Mutating a nanobody against a Salipiger Tat signal domain protein

The target was the Tat (twin-arginine translocation) pathway signal sequence domain protein from Salipiger.

Target sequence: MRHQDAGALTGAPVPMCEPGGLVIGSGFVAGAGWAMELAHLAPGHMASLILLARDLYPHGALHDEAYARALLGYDRAREAPEVATGIAMLDAAALGFGYRRYVDMPETLRAGLRQEIPDCAFLARLRRELVTGLYGQPEACAAL

Starting nanobody, numbered sequentially along the chain: EVQLVESGGGLVQAGGSLRLSCVASGIAIRDHIMAWYRQPPGNERDWVATIFGSLLNYADSVKGRFTVSRDNAKNTLYLQMNSLEPEDTATYYCWDANNDIWGQGTLVTVSS

Predicted starting complex, target first:
């Protein structure tokens, strides 16, 4: 296999085909019936965080917007670079398995990769933030 | 400096088996994403298998026939190749994804 080279994947110019049907644009991330403006996070990083959050706390009944709300605390000048670094770490590992990004990997490989990566500060913080931010929301706590 | 040295290639009849070795120096392979690639004659390098910790992944064309493993004490990566087919003929390379370092390759020829 060639690496999944960036060259072979350069044909997607505009609305990004993110896993889970999210759309990213300049300064926002959106899904079915919702959109969220971002002040500091790259929209692609928020989209990756939403998938990662769902990987960590899978709730099929929760809308992606609930995950996005739980993650909005990262949309700050201090936190955004830490997210960029954490996502880059996951993407570098994905490259070793022949994928351009973590979000491009099949679910079973993403799960295995998370088991092999030591619990770093990024993942540890993300787990803590999601407990509060996700389960403090009415639809997560009451409906599930 | 990091070095990877492959060995174990050779000529084998279809249906046969070979075991390739990749001895690493300058790194501890237990901590790295390690892979096997192969380059068939006149073609580009194709991914074969990857190991990271206990996580393994294989190309569809070799699943069930090839097994990647390692011996951390010997700092050696292995590729056990069974039920070889002529289409498996290639130069096989060991790759350290973390450092983007390749070995020199070992030639496997599978005769029909």
């Amino acid at each position: 296999m060639r690496h999944q080279d960036a060259g072979a994947l350069t044909g997607a110019p505009v609305p990004m085909c993110e896993p889970g049907g999210l759309v990213i644009g300049s300064g926002f991330v959106a899904g079915a019936g919702w959109a969220m403006e971002l002040a500091h996070l790259a929209p692609g990083h928020m989209a990756s965080l939403i998938l990662l959050a769902r990987d960590l706390y899978p709730h099929g009944a929760l809308h992606d917007e609930a995950y996005a709300r739980a993650l909005l605390g990262y949309d700050r000048a201090r936190e955004a670079p830490e997210v960029a670094t954490g996502i880059a770490m996951l993407d570098a590992a994905a490259l070793g398995f022949g994928y351009r990004r973590y979000v491009d990997m099949p679910e079973t490989l993403r799960a295995g990769l998370r088991q092999e990566i030591p619990d770093c500060a990024f993942l540890a913080r993300l787990r803590r933030e999601l407990v509060t931010g996700l389960y403090g929301q009415p639809e997560a706590c009451a409906a599930l | 400096e990091v070095q990877l040295v492959e060995s174990g290639g050779g000529l084998v009849q279809a249906g046969g088996s070979l075991r390739l070795s990749c001895v690493a120096s300058g790194i501890a392979i237990r901590d790295h994403i390690m892979a096997w690639y192969r380059q068939p004659p006149g073609n580009e390098r194709d991914w074969v298998a990857t190991i990271f910790g206990s996580l393994l992944n294989y190309a569809d064309s070799v699943k069930g026939r090839f097994t990647v493993s390692r011996d951390n004490a010997k700092n050696t990566l292995y590729l056990q190749m069974n039920s070889l087919e002529p289409e498996d003929t290639a130069t096989y390379y060991c790759w350290d994804a973390n450092n983007d370092i390749w070995g020199q390759g070992t030639l496997v020829t599978v005769s029909s």

Nothing here was measured in an experiment; all structures and binding effects were computed predictions.

Relative to the starting design, p.Ile33Gly, p.Leu56Phe and p.Asn57Trp made the nanobody a far poorer predicted binder. Its Ile33, in the CDR1 loop, had rested against target Ala93, Gly96 and Phe97. In CDR2, Asn57 had lain against target Phe97 and Leu109, while Leu56 grazed Leu109. The mutant could not be placed reliably on the target. Glycine may have left a hollow, or the new rings may have crowded the interface, but these effects could not be separated. The starting design remained the current lead.

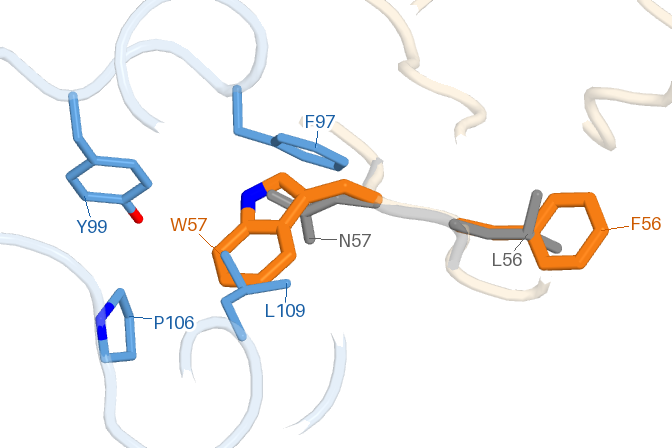
Mutations p.Asn57Trp and p.Leu56Phe are overlaid on the earlier pose near target Phe97, Tyr99 and Leu109, with old side chains gray, new ones orange and target residues blue. Throughout, dashed lines are the polar contacts of just the one model drawn; the text goes by what most predictions agree on, which may be fewer bonds.

The p.Thr50Ser change in CDR2 was predicted to help binding. Serine kept threonine's hydrogen bond to the backbone of target Gly96 and its contact with target Phe97, but no longer pressed against Gly96. The two side chains differ only by a methyl group, so the smaller one may have fitted more comfortably beside the target backbone. This mutant became the current lead.

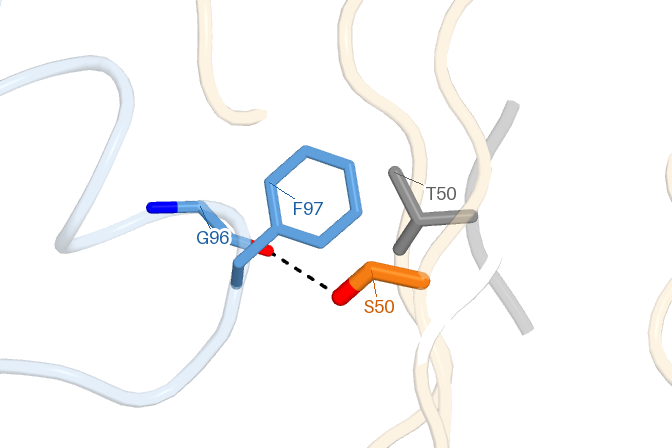
Mutation p.Thr50Ser is shown beside target Gly96 and Phe97.

The mutant carrying p.Ser50Asn, p.Phe52Ile and p.Ala97Leu was expected to lose a great deal of affinity. In the current lead, Phe52 of CDR2 nestled among target Phe97, Leu113 and Glu116, while Ala97 of CDR3 only brushed target Gly96. No trustworthy bound arrangement emerged. Losing the broad aromatic ring, or disturbing the hydrogen bond from binder Ser50, could have been responsible. The mutations were discarded.

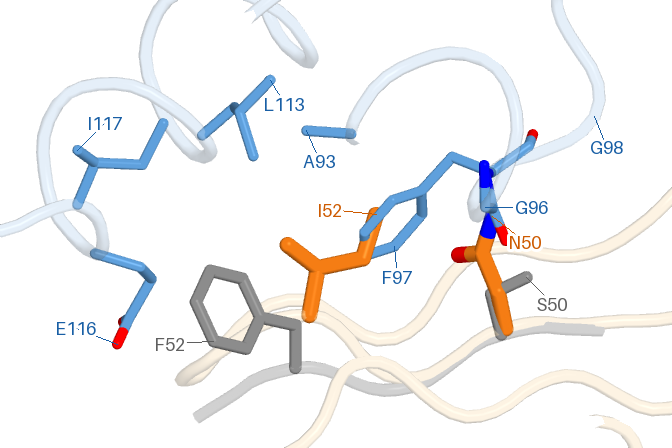
Mutations p.Phe52Ile and p.Ser50Asn are overlaid on the earlier pose near target Gly96, Phe97, Leu113 and Glu116.

The thing to know about p.Ser54Tyr, p.Leu55Met and p.Asp100Thr was that together they weakened the modelled interaction. In CDR2, Ser54 had hydrogen-bonded to target Glu116 through both backbone and side chain, and Leu55 had fitted against target Phe97, Leu109, Gly112 and Leu113. Asp100 in CDR3 had no lasting contact. The mutant's placement was uncertain, so disruption in CDR2 was only a likely explanation. The current lead stood.

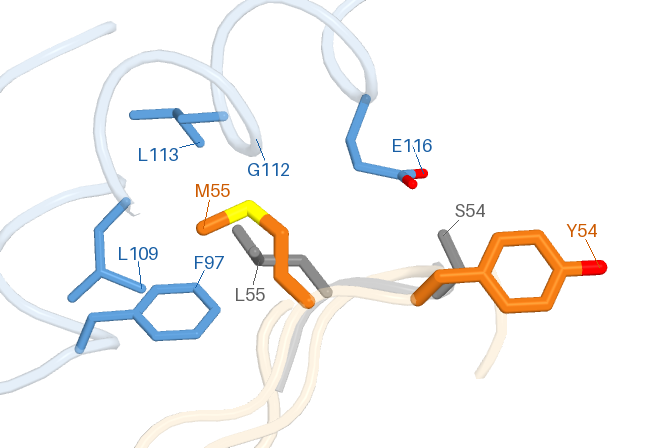
Mutations p.Leu55Met and p.Ser54Tyr are shown with target Phe97, Leu109, Leu113 and Glu116.

Compared with the current lead, p.Gly53Tyr, p.Ser54Tyr and p.Asp100Asn gave a poorer predicted binder. Both CDR2 tyrosines leaned on target Glu116, which Gly53 had scarcely reached, but the hydrogen bonds from Ser54 disappeared. Binder position 100 still had no steady partner. Covering a carboxylate with rings probably did not repay the loss of its hydrogen bonds, and the mutant was set aside.

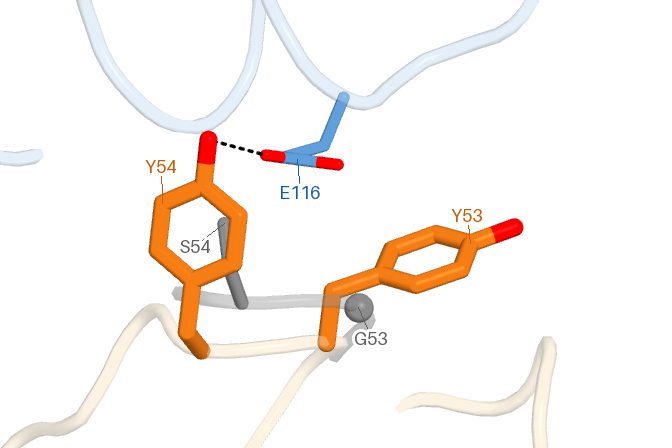
Mutations p.Ser54Tyr and p.Gly53Tyr are shown beside target Glu116.

The combination of p.Ile33Leu, p.Leu55Val and p.Leu56Tyr badly hurt computed binding. Binder Ile33 and Leu55 had both sat against target Phe97, with Leu56 at the fringe of the contact. No dependable complex was obtained, and nothing was kept. The first two swaps preserved hydrophobicity while altering branching or length, so exact shape may have mattered, although the tyrosine could also have been at fault.

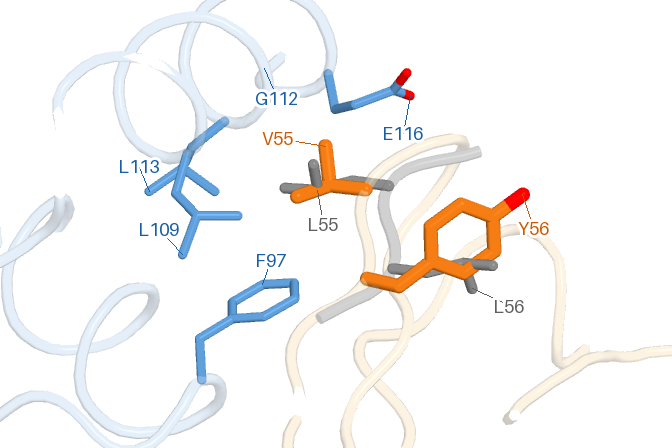
Mutations p.Leu55Val and p.Leu56Tyr are shown with target Phe97, Leu109, Gly112 and Leu113.

The mutant with p.Gly53Asn, p.Ser54Arg and p.Ala97Gln was predicted to gain affinity. Binder Asn53 now lay against target Glu116 and hydrogen-bonded to it, while Arg54 replaced serine's hydrogen bonds with a salt bridge to the same residue. In CDR3, Gln97 made fuller contact with target Gly96 than alanine had. Offering the acidic side chain both a donor and a positive charge plausibly helped, though this mutant alone could not apportion credit. All three mutations entered the current lead.

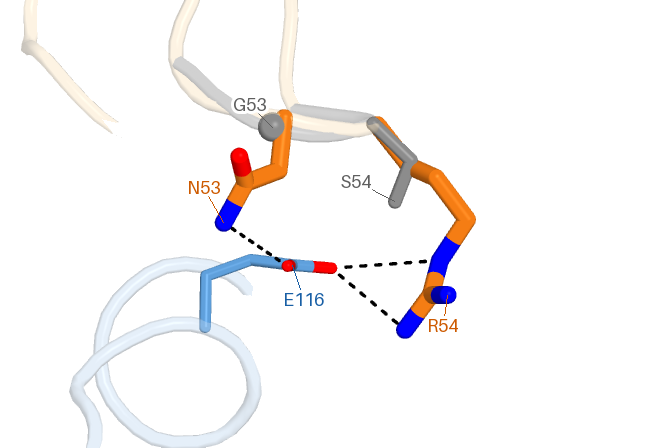
Mutations p.Ser54Arg and p.Gly53Asn are shown beside target Glu116.

The point about p.Met34Ile, p.Leu56Ile and p.Asn57Gly was that they strengthened the predicted interaction. Position 34 in CDR1 had no stable contact before or after, and binder position 56 still only skimmed target Phe97 and Leu109. Gly57 gave up most of asparagine's contact with that pair. Elsewhere, framework Trp47 gained contact with target Tyr99, while binder Leu55 lost target Leu109. Removing a side chain may have let the nanobody settle differently, but no single cause was isolated. This mutant became the current lead.

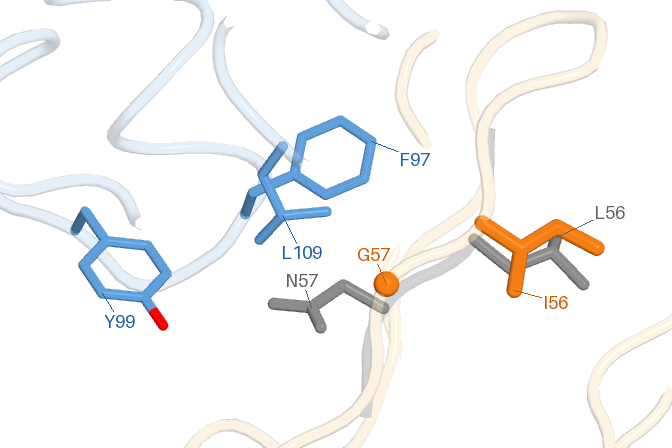
Mutations p.Asn57Gly and p.Leu56Ile are shown with target Phe97, Tyr99 and Leu109.

Relative to that new lead, p.Ser50Thr, p.Ile56Leu and p.Gln97Asn produced a roughly equivalent predicted binder. Binder Thr50 kept the hydrogen bond to target Gly96, and Leu56 stayed peripheral. In the current lead, Gln97 touched target Gly96 and also hydrogen-bonded to the backbone of target Ala92, and the shorter asparagine did both as well. Serine's earlier advantage over threonine was not apparent in this company. The current lead was retained.

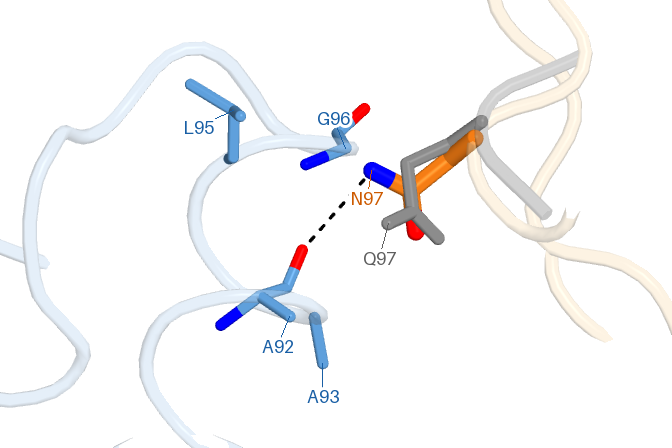
Mutation p.Gln97Asn is shown with target Ala92, Ala93, Leu95 and Gly96.

The p.Asn53Arg change was about neutral for modelled binding. Arginine still lay along target Glu116 but hydrogen-bonded to its backbone, and binder Phe52 lost contact with target Ile117. The added charge formed no new salt bridge, perhaps because binder Arg54 already served the carboxylate. Asn53 was kept.

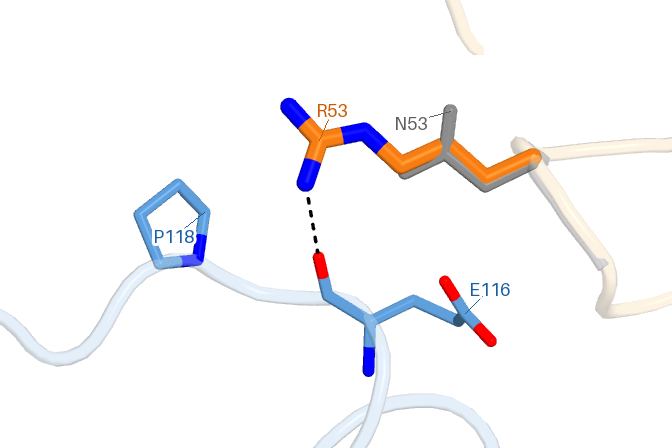
Mutation p.Asn53Arg is shown beside target Glu116 and Pro118.

The mutant combining p.Phe52Glu, p.Arg54Lys and p.Leu55Phe was expected to suffer a large loss of affinity. Binder Phe52 and Leu55 had together covered target Phe97 and Leu113, next to the salt bridge from Arg54. The mutant found no convincing position on the target. Lysine preserved the positive charge, so the likelier problems were a glutamate facing a hydrophobic patch beside acidic target Glu116, and a bulky ring in leucine's place. None was carried forward.

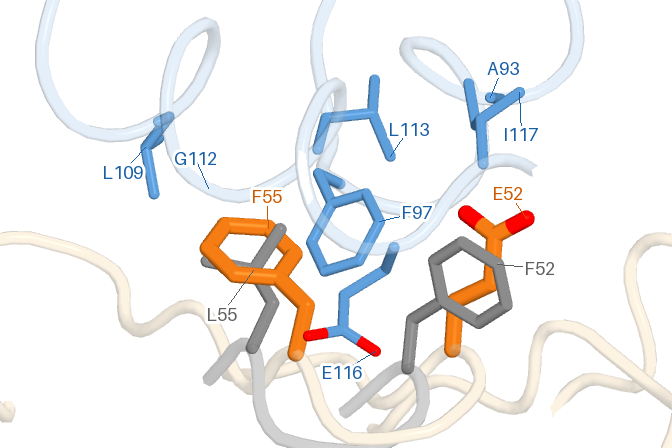
Mutations p.Leu55Phe and p.Phe52Glu are shown with target Phe97, Leu113, Glu116 and Ile117.

The thing to note about p.Gln97Ala was that it left the computed interaction essentially alone. Alanine lost the hydrogen bond to target Ala92 and most of the contact with target Gly96, while binder Leu55 regained target Leu109. A visible hydrogen bond need not bring a net benefit, since its partners must give up water to form it. The result also suggested that the gain seen when Gln97 arrived owed more to binder Asn53 and Arg54. The current lead kept Gln97.

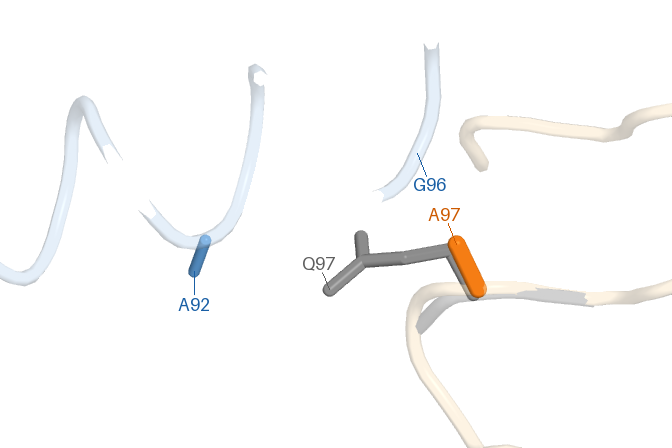
Mutation p.Gln97Ala is shown beside target Ala92 and Gly96.

Against the current lead, p.Ser50Leu, p.Arg54Asn and p.Ile56Leu made a much poorer predicted binder. They removed both the hydroxyl that had faced target Gly96 and the charge that had paired with target Glu116, and the binding geometry was left unresolved. Leucine at binder position 56 had been tolerated before, so suspicion fell on the other two mutations. The mutant was dropped.

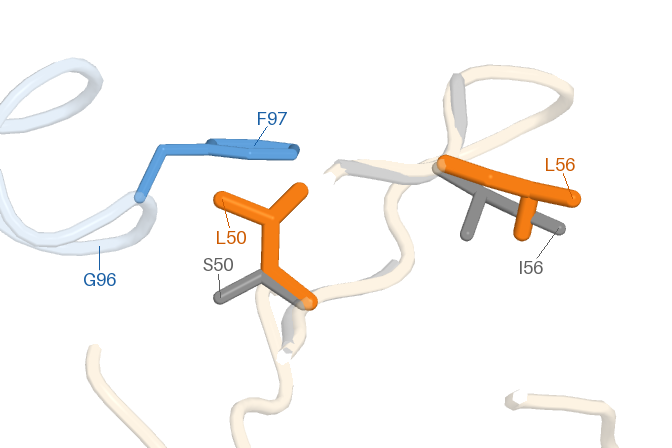
Mutations p.Ser50Leu and p.Ile56Leu are overlaid on the earlier pose near target Gly96 and Phe97.

Together, p.Ile33Trp, p.Arg54His and p.Trp95Ser severely hurt predicted binding. Binder Trp33 kept isoleucine's partners and also reached target Leu113, but His54 lost the salt bridge to target Glu116, and Ser95 in CDR3 lost tryptophan's contact with target Leu95. Although binder Leu55 recovered target Leu109, Phe52 came away from target Leu113 and Ile117, and Gln97 from target Gly96. The large new ring may have displaced its neighbours, compounding the direct losses. The current lead was unchanged.

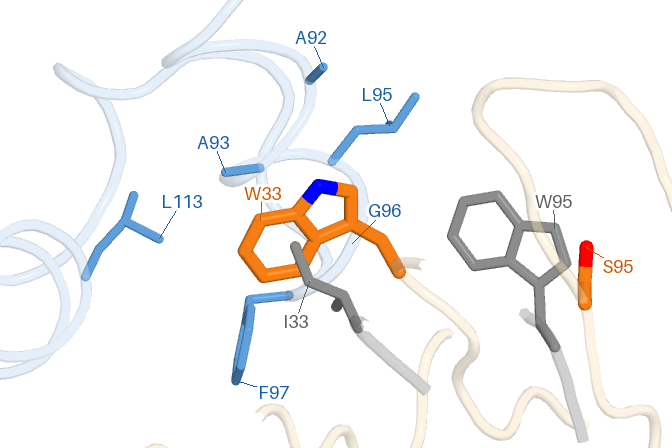
Mutations p.Ile33Trp and p.Trp95Ser are shown with target Ala93, Leu95, Phe97 and Leu113.

The mutant bearing p.Ser50Thr, p.Asn53Gly and p.Asn99Asp was predicted to lose affinity. Binder Thr50 maintained the bond to target Gly96, and position 99 in CDR3 had no steady contact either way, but Gly53 surrendered the hydrogen bond to target Glu116. Binder Ile33 and Phe52 also lost target Phe97 and Ile117, respectively, while Leu55 regained target Leu109. A looser hold on Glu116 was a plausible cause, and the mutations were not adopted.

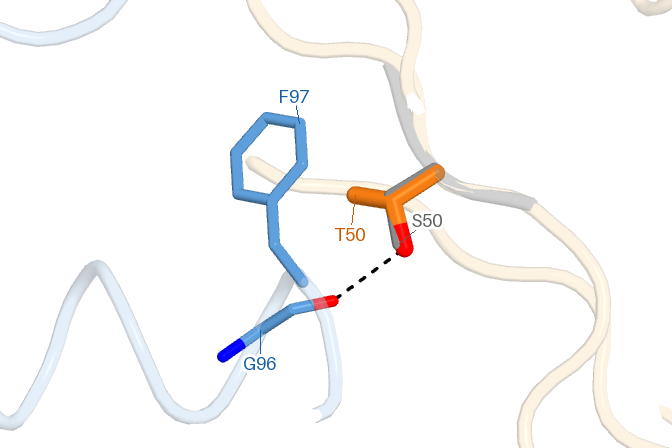
Mutation p.Ser50Thr is shown beside target Gly96 and Phe97.

What mattered about p.Ser50Thr, p.Asn53Gly and p.Gly57Asn was that they greatly weakened the modelled interaction. Again binder Thr50 kept its hydrogen bond and Gly53 hardly reached target Glu116. Binder Asn57 settled against target Phe97 and Leu109 and bonded to the Phe97 backbone, and binder Gln97 gained a bond to the backbone of target Gly96. Yet Ile33 lost target Gly96 and Phe97, and Trp47 lost target Tyr99. The new polar contacts apparently could not compensate, and the current lead stayed.

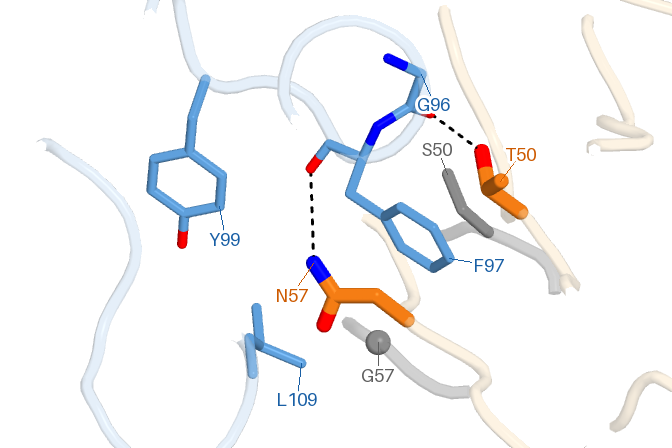
Mutations p.Ser50Thr and p.Gly57Asn are shown with target Gly96, Phe97, Tyr99 and Leu109.

Relative to the current lead, p.Ser50Thr, p.Asn53Gly and p.Ile56Pro made a poorer predicted binder. Binder Pro56 grazed target Phe97 and Leu109 much as isoleucine had, and Thr50 still bonded to target Gly96. The hydrogen bond from position 53 to target Glu116 vanished, as did the contact between binder Ile33 and target Phe97. Both losses recurred whenever these mutations at 50 and 53 came together, pointing to that pair more than to proline. The mutant was not kept.

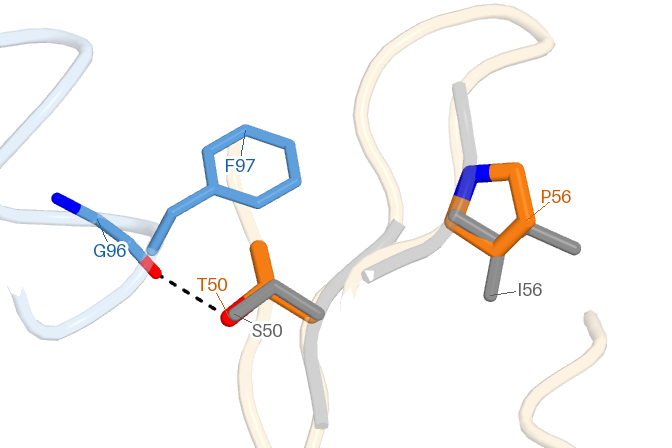
Mutations p.Ser50Thr and p.Ile56Pro are shown with target Gly96 and Phe97.

The best design overall carried p.Met34Ile, p.Thr50Ser, p.Gly53Asn, p.Ser54Arg, p.Leu56Ile, p.Asn57Gly and p.Ala97Gln. It was predicted to bind far better than the starting nanobody, although its interface was modelled with only moderate confidence.

Final sequence: EVQLVESGGGLVQAGGSLRLSCVASGIAIRDHIIAWYRQPPGNERDWVASIFNRLIGYADSVKGRFTVSRDNAKNTLYLQMNSLEPEDTATYYCWDQNNDIWGQGTLVTVSS

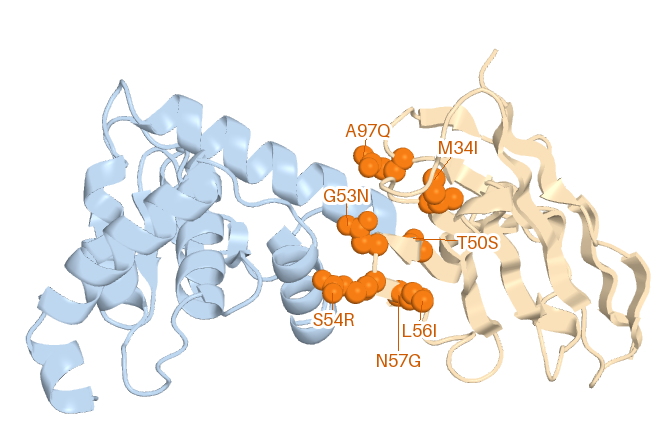
The whole final complex is shown with the target pale blue, the binder pale orange and side chains that differ from the start as orange spheres.

The predictions favored a binder that surrounded target Phe97 and the nearby helical surface with well-fitted hydrophobic side chains. Binder Ile33, Phe52 and Leu55 filled that role, flanked by Trp47 against target Phe97, Gly98 and Tyr99, and by Trp95 against target Leu95. Every mutant that altered Ile33, Phe52, Leu55 or Trp95 fared worse, though always with other mutations present.

Around that core, the predictions favored a small hydroxyl side chain at binder position 50, preferably serine, for the backbone of target Gly96. Target Glu116 was best served by a hydrogen-bond donor at binder position 53, either asparagine or arginine, with arginine at 54. Glycine at 57 accompanied better predicted binding, while binder positions 56 and 97 tolerated modest changes. The choices to avoid, as far as combined mutations could show, were added bulk at 50 or 57, a reshaped or charged hydrophobic core, and anything that deprived target Glu116 of its polar partners.